The target was the RNA polymerase sigma-70 region 4 domain-containing protein from Rhizobium.

Target sequence: MTASKASRNVVIERKRREGATLAALAEEFGVSQSTISQILAKQEKNRRAIKRRLEAPLRRVTKPYGGQ

Starting antibody Fv, numbered sequentially along each chain: VH: QVQLLESGGKLVKPGGSLRLSCAASGFTFSDYDMIWIRQAPGKGLEWISYINMDGSEIIYADSLMGRFTISRDNAKNSLYLQMNSLRTEDTAVYYCARLLPQPPDDSDRIFIIDHWGQGTLVTVSS VL: DIVMTQSPLSLPVTPGEPASISCRSSQSLVNSNGNNNLEWYLQKPGQSPQLLIYLADMRLSGVPDRFSGSGSGTDFTLKISRVEAEDAGVYYCMQSLQLPLTFGGGTKVEIK

In silico complex, binder last:
Amino acid sequence: MTASKASRNVVIERKRREGATLAALAEEFGVSQSTISQILAKQEKNRRAIKRRLEAPLRRVTKPYGGQ
Amino acid sequence: QVQLLESGGKLVKPGGSLRLSCAASGFTFSDYDMIWIRQAPGKGLEWISYINMDGSEIIYADSLMGRFTISRDNAKNSLYLQMNSLRTEDTAVYYCARLLPQPPDDSDRIFIIDHWGQGTLVTVSS
Amino acid sequence: DIVMTQSPLSLPVTPGEPASISCRSSQSLVNSNGNNNLEWYLQKPGQSPQLLIYLADMRLSGVPDRFSGSGSGTDFTLKISRVEAEDAGVYYCMQSLQLPLTFGGGTKVEIK
């Protein structure tokens, strides 16, 4: 993925979180709704993979934020 | 649970040497890249060195001027920092820290610190 | 080197009130996966730092939901909706995009 596509994809994901529809994003960025959906799915998969690695050895939900 | 325990911090005179150790437990040490970070008293955080899983890639902060050497012994679950030609500005709490393993099939490196040791105090003073 | 600039340096807060901490980077923290490589750490008095937020807005499991991160590119914010006594300490942002890892100067949150 080129640097310009990575920057586009970050903006797409941010605007989606802010409530933009797939149709609005597709129109704004000049791509199909299917392409928008694929971009968002890949980003979500990557973020979930990072979350899984960070939390894998801590499968228990009890972390000592406020505790001992 | 993941534990990182630094040791070896003490008072040394300028020009002296000191070796810090970091004992790892509760995880497969050889699967993780490791770093050292220091914090001068009352000051912020400064990254100082990086070593990858098998020790084949080592990177130092330019500010160290070749005075420090990071190493690891995966059979002993231990990370080390050899500090030479110590100066008063090296006075700090030294932390070992663990980096998130790189995601498979991803090209971009990620340097997220997910665990810190408790720290060991090094004081360099006349 | 990526310079991280954090404000305010000191933030006294009455319990139950909100707190907001700003972090700015000298260059974009976006990588090719579309992630903002920005973390927030809390160093409570007498303790080592602990991870709260990663990738700008992802809360680590076990961190209370009163903590939220936001921002993109070069401008980032950590918010605590209702500060509690246990939230006292020094908050640091850090960029995880490249070595050298670099930190903001810290924000001391004091409960009063």

All structures and binding outcomes here were predictions, with no experimental measurements behind them.

## Design 1

Heavy L100P + light D57S left predicted affinity about the same. In the parent sequence (the best design so far), heavy L100 in CDR-H3 lay against target R53 and L54, while light D57 in CDR-L2 formed a salt bridge with target R47. The variant could not be placed reliably, so the contacts did not explain why giving up a salt bridge came at no net cost. The parent stayed unchanged.

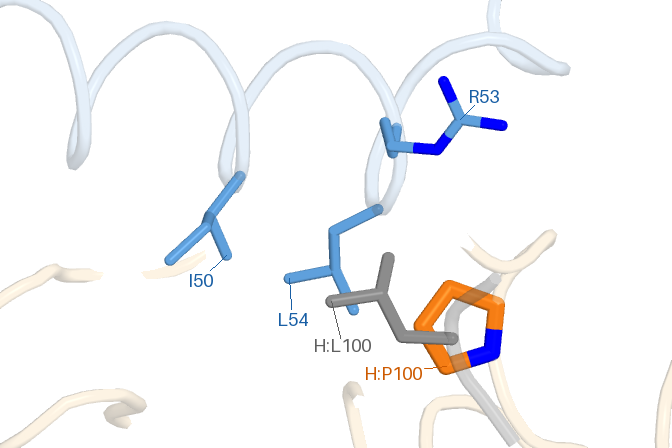
Heavy L100P near target I50, R53 and L54, with the old side chain gray, the new one orange and target residues blue. In every panel, a dashed line is a polar contact in that particular model; the text counts only contacts that most of the models share.

## Design 2

Heavy P104W + light G34K was computed to be unfavorable and was dropped. Heavy P104 in CDR-H3 had made no consistent contact, and light G34 in CDR-L1 had only grazed target V10 and Q43. No dependable binding geometry emerged. The lysine may have suited this basic target poorly, or replacing the proline may have disturbed the heavy loop.

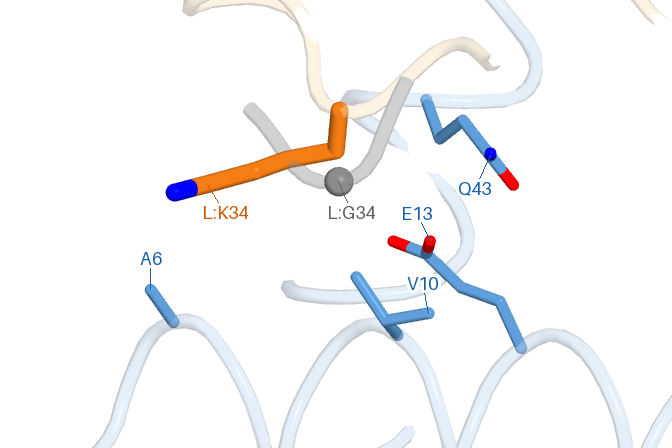
Light G34K beside target A6, V10, E13 and Q43.

## Design 3

Light S32A was computed to be neutral and was not kept. Serine and alanine at this CDR-L1 position both just brushed target A6, which suggested that the hydroxyl contributed little. Light V30 also gained contact with target A6, without evident benefit.

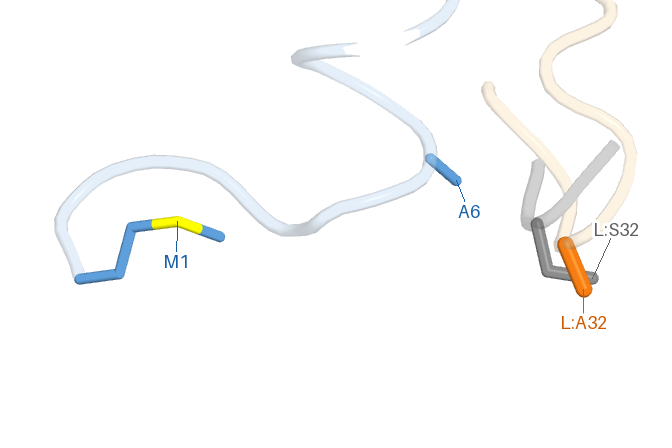
Light S32A with target M1 and A6.

## Design 4

Predicted affinity decreased with heavy H115N + light L55F, and the parent stood. Heavy H115 in CDR-H3 had no persistent target partner, whereas light L55 in CDR-L2 had rested on target I50. A rigid phenyl ring might have fitted there less well than leucine, but the modelled complex was uncertain and neither mutation was tried alone.

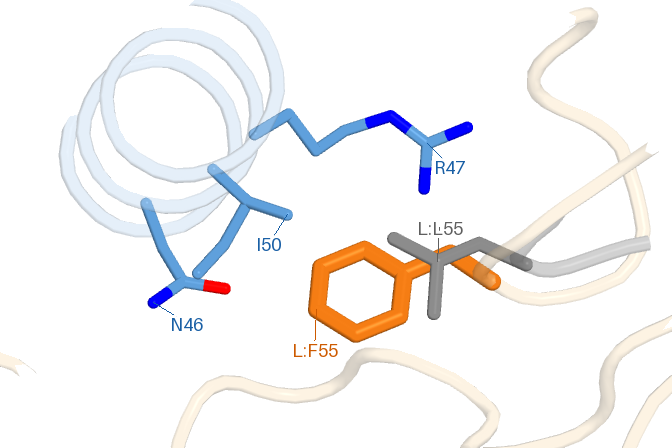
Light L55F near target N46, R47 and I50.

## Design 5

Heavy L100P + light G34E increased predicted affinity and became the parent sequence. Where glycine had hardly reached the target, light E34 lay against target A6, N9 and Q43 and hydrogen-bonded to N9 and Q43, whose amides are natural donors for a carboxylate. Heavy P100 kept contact with target L54 but gave up R53.

Elsewhere, heavy I112 met target L54 and light V30 met target A6. Light N33 traded its packing against target N46 for a backbone hydrogen bond, light N35 lost its bond to that residue, and light Y54 left target I50. The glutamate looked the likelier contributor, though it was not tested separately.

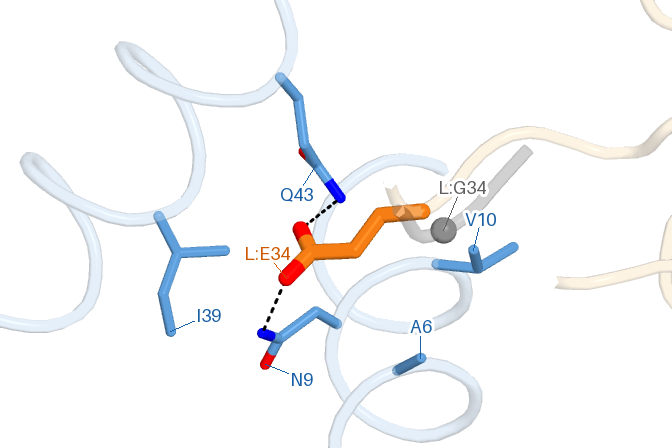
Light G34E among target A6, N9, V10, I39 and Q43.

## Design 6

With heavy I110M + light N35D, predicted affinity fell sharply, so both mutations were discarded. Heavy I110 in CDR-H3 had skimmed target I50 and R53, and light N35 in CDR-L1 had skimmed target R47 and I50. Such faint contacts did not explain so large a loss, and the variant gave no trustworthy pose to inspect.

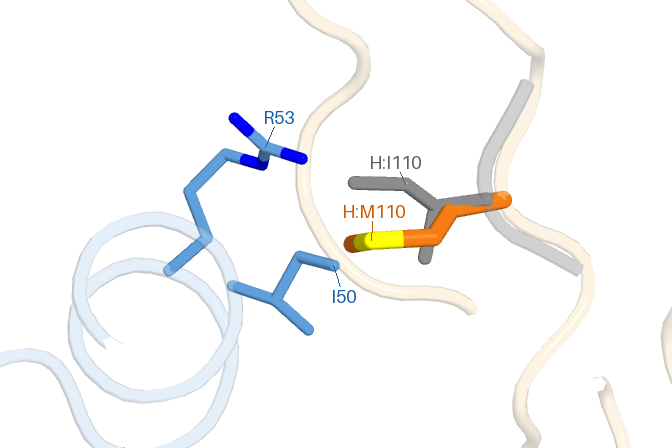
Heavy I110M beside target I50 and R53.

## Design 7

Light V30K + light S61D was computed to be strongly unfavorable and went no further. Light V30 had covered nonpolar target A6 and V10, while light S61 in CDR-L2 had hydrogen-bonded to target E55 through both backbone and side chain. The new arrangement was uncertain, but either mutation could have hurt: lysine brought charge to a hydrophobic patch, and aspartate put an acid beside an acid.

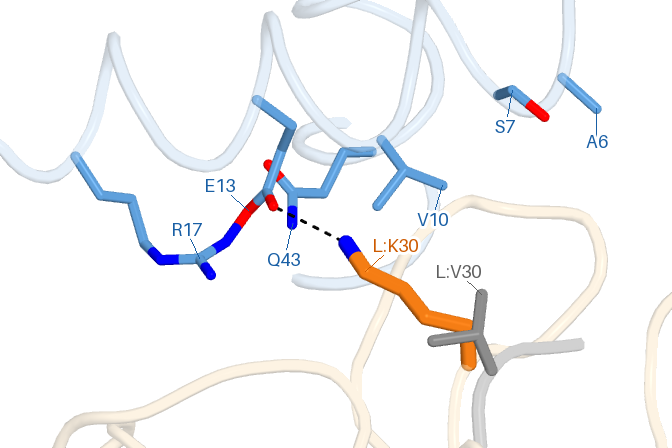
Light V30K with target A6, V10 and surrounding residues.

## Design 8

Heavy P103D + light E34Q lowered predicted affinity and was rejected. In CDR-H3, heavy D103 still leaned on target R53 as proline had, and heavy D106 gained a salt bridge to that arginine. Light Q34 kept its interactions with target N9, but no longer nestled against target A6 or Q43 and bonded to Q43 through its backbone. The looser fit may have outweighed the new salt bridge, although losing the heavy-chain proline could also have mattered.

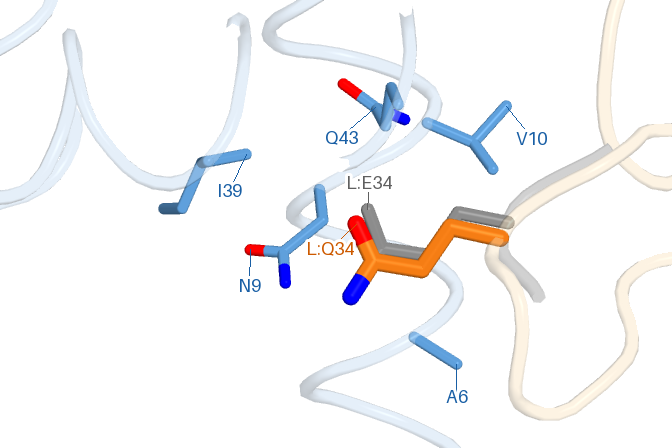
Light E34Q near target A6, N9, V10, I39 and Q43.

## Design 9

Heavy Q102R + light V30Q brought a large decrease in predicted affinity, leaving the parent in place. Heavy Q102 in CDR-H3 had made a backbone hydrogen bond to target R53, and light V30 had sat against target A6 and V10. Without a reliable model, repulsion between arginines and a polar amide on a nonpolar patch both remained plausible causes.

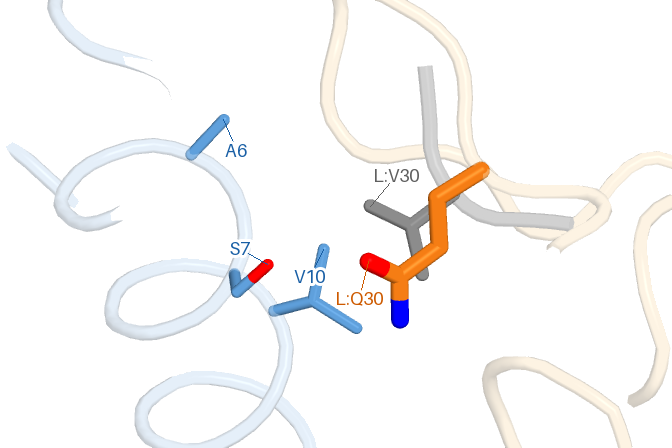
Light V30Q beside target A6, S7 and V10.

## Design 10

Heavy D114R was computed to be favorable and was carried forward. Aspartate at this CDR-H3 position had simply rested against target L54. Arginine preserved that contact and added a hydrogen bond to the L54 backbone, while heavy P101 came up against target R53. As a lone mutation it earned the credit, probably because its long side chain could donate a hydrogen bond to a carbonyl, which aspartate could not.

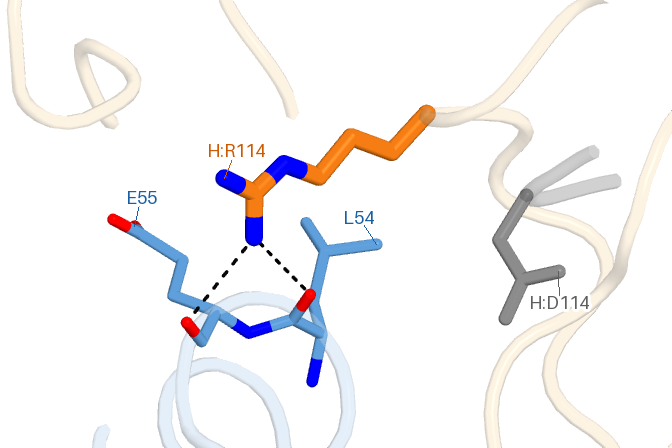
Heavy D114R with target L54 and E55.

## Design 11

For light Y54E + light L55W, predicted affinity dropped steeply, and neither was retained. Light Y54, a framework residue bordering CDR-L2, had spread across target K51, L54 and E55 and hydrogen-bonded to E55. Light L55 had contacted target I50. The variant's placement was unresolved, but glutamate removed an aromatic surface and may have repelled target E55, while tryptophan may have been too bulky.

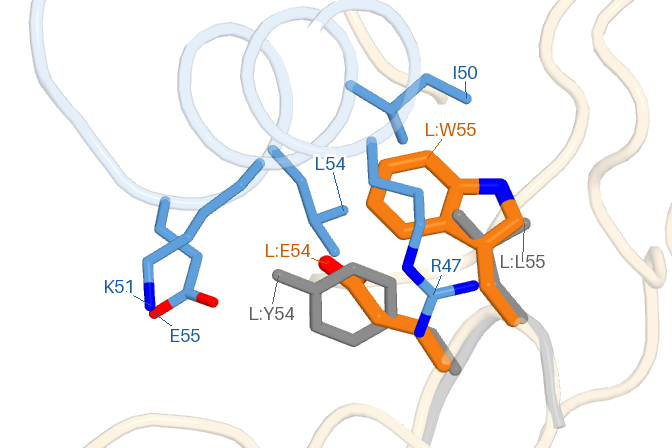
Light Y54E + light L55W laid onto the earlier design's pose, with target R47, I50, K51, L54 and E55.

## Design 12

Light M58N + light S61Q decreased predicted affinity and was set aside. In CDR-L2, light M58 had lain along target R47 and K51, whose long aliphatic stems suit methionine; the shorter, polar asparagine only just reached R47. Light Q61 kept the backbone hydrogen bond to target E55 but lost the one made by serine's hydroxyl. Either loss could have accounted for the result.

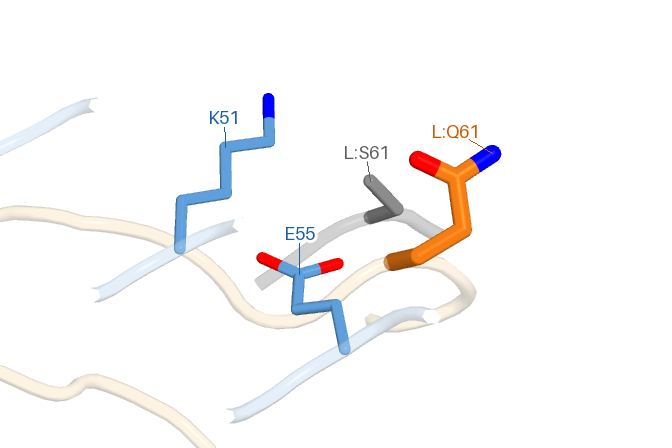
Light S61Q near target K51 and E55.

## Design 13

Light N33L + light D57T produced a large increase in predicted affinity and became the parent sequence. In CDR-L1, light L33 retained the backbone hydrogen bond to target N46 and added packing against it. Light D57 had formed salt bridges with target R17 and R47, but had also sat near the like-charged target E13. Neutral threonine simply rested against R17.

Heavy I110 also settled onto target I50, light L55 reached target R47, and the light G71 backbone hydrogen-bonded to target R17. Closer packing and relief of repulsion apparently outweighed the salt bridges, though each mutation's share was unknown.

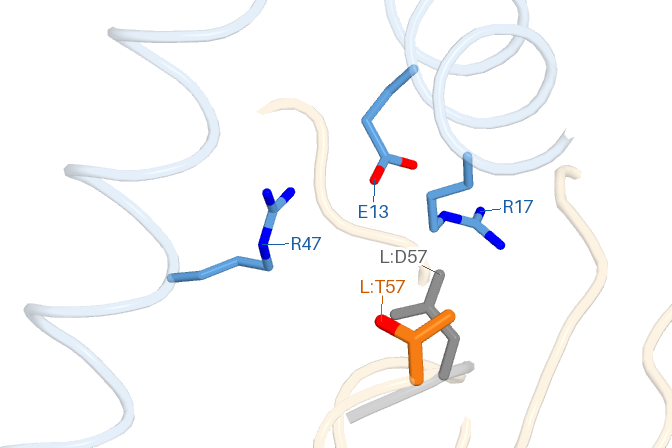
Light D57T among target E13, R17 and R47.

## Design 14

Heavy P103L + heavy S107P made little difference to predicted affinity, so the parent was kept. Heavy L103 contacted target R53 as proline had, and heavy position 107, also in CDR-H3, had no stable contact either way. Target R53 gained packing and a salt bridge from heavy D106 and a backbone hydrogen bond from heavy D108, but lost its bond to heavy Q102. The exchange seemed roughly even.

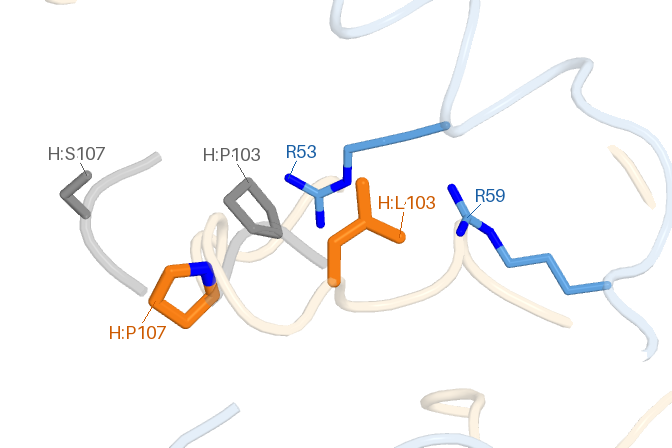
Heavy P103L + heavy S107P near target R53 and R59, with the old binder laid onto the new pose.

## Design 15

Heavy P100D + light L60K was computed to be highly unfavorable and was discarded. Heavy P100 had touched target L54, and light L60 in CDR-L2 had lain against target E55. No convincing complex was obtained. A carboxylate beside the target's leucine would probably have been costly to desolvate, and any attraction between the new lysine and target E55 did not rescue the pair.

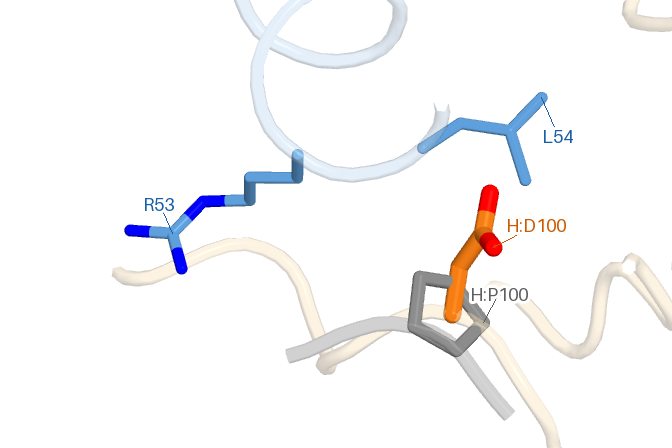
Heavy P100D laid onto the earlier design's pose, beside target R53 and L54.

## Design 16

Light Y54D alone greatly decreased predicted affinity and was not adopted. The tyrosine's contacts with target K51, L54 and E55 disappeared, and the binder took a different pose, with light D54 touching target R53 and forming a salt bridge to it. This isolated a position implicated in design 11 and suggested that a charge pair could not replace the broad ring and its hydroxyl.

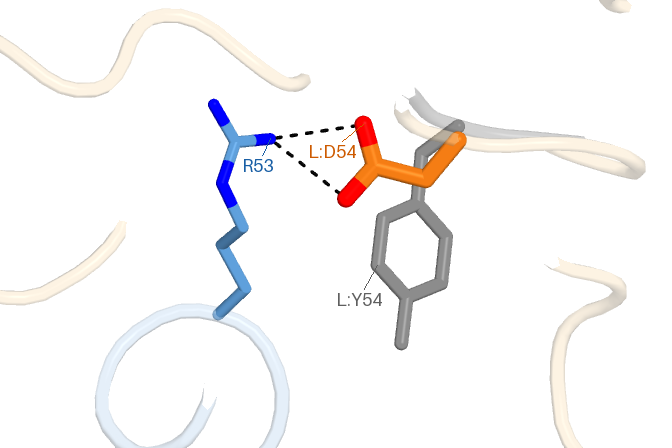
Light Y54D near target R53, with the old binder laid onto the new pose.

## Design 17

With light V30L + light E34G, predicted affinity decreased markedly, and the parent remained. Light L30 kept target A6 and V10 and added S7, but light G34 made only glancing contacts and lost the hydrogen bonds to target N9 and Q43. Packing also vanished between heavy I110 and target I50, light L33 and target N46, and light L55 and target R47. The glutamate may have helped seat the wider interface, though the larger leucine could also have shifted it.

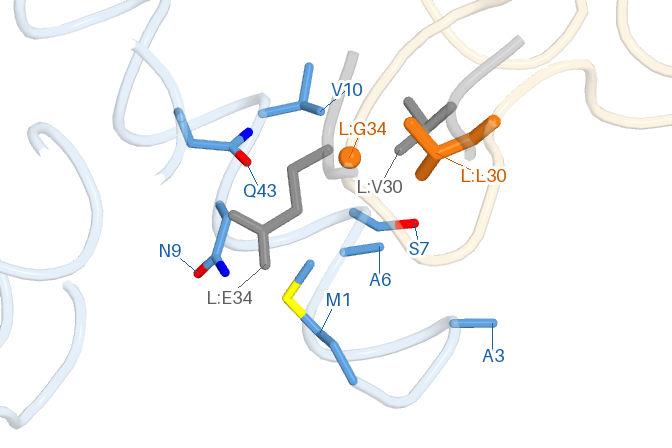
Light V30L + light E34G with nearby target residues, including A6, S7, N9, V10 and Q43.

## The final design and what the predictions favored

Design 13 was the best overall, with predicted affinity far above the start and a confidently modelled interface. It carried heavy L100P + heavy D114R + light N33L + light G34E + light D57T.

Final sequence: VH: QVQLLESGGKLVKPGGSLRLSCAASGFTFSDYDMIWIRQAPGKGLEWISYINMDGSEIIYADSLMGRFTISRDNAKNSLYLQMNSLRTEDTAVYYCARLPPQPPDDSDRIFIIRHWGQGTLVTVSS VL: DIVMTQSPLSLPVTPGEPASISCRSSQSLVNSLENNNLEWYLQKPGQSPQLLIYLATMRLSGVPDRFSGSGSGTDFTLKISRVEAEDAGVYYCMQSLQLPLTFGGGTKVEIK

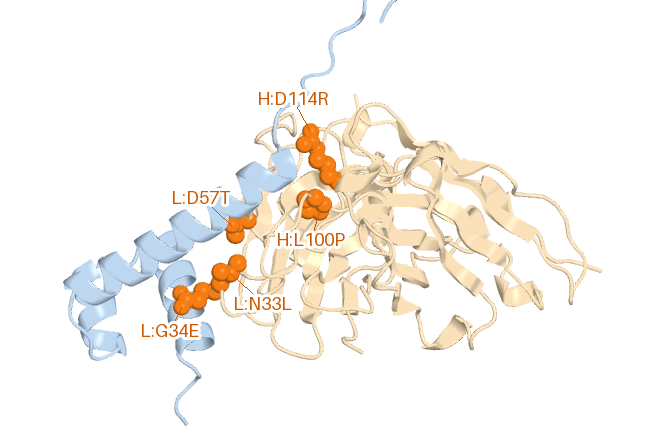
The whole final complex, with the target pale blue, the binder pale orange and side chains that differ from the start as orange spheres.

In CDR-L1, the predictions favored a small hydrophobic light V30 against target A6 and V10, a leucine at light 33 against target N46, and a glutamate at light 34 bonding to target N9 and Q43. Around CDR-L2, they favored aromatic light Y54 and aliphatic light L55, M58 and L60 along the target helix from R47 to E55, with the light S61 hydroxyl bonding to E55 and neutral light T57 beside target R17. In the heavy chain, they favored nonpolar P100, I110 and I112 over target I50, R53 and L54, plus a long hydrogen-bond donor, heavy R114, reaching the target backbone.

Most of these preferences came from paired mutations; only those at heavy 114 and light 54 were isolated. The predictions argued against acids at light 54, light 61 or heavy 100, larger or polar residues at light 30, and bulky aromatics at light 55. Although the target was rich in arginine and lysine, close packing and well-placed hydrogen bonds were better guides to predicted affinity than added salt bridges.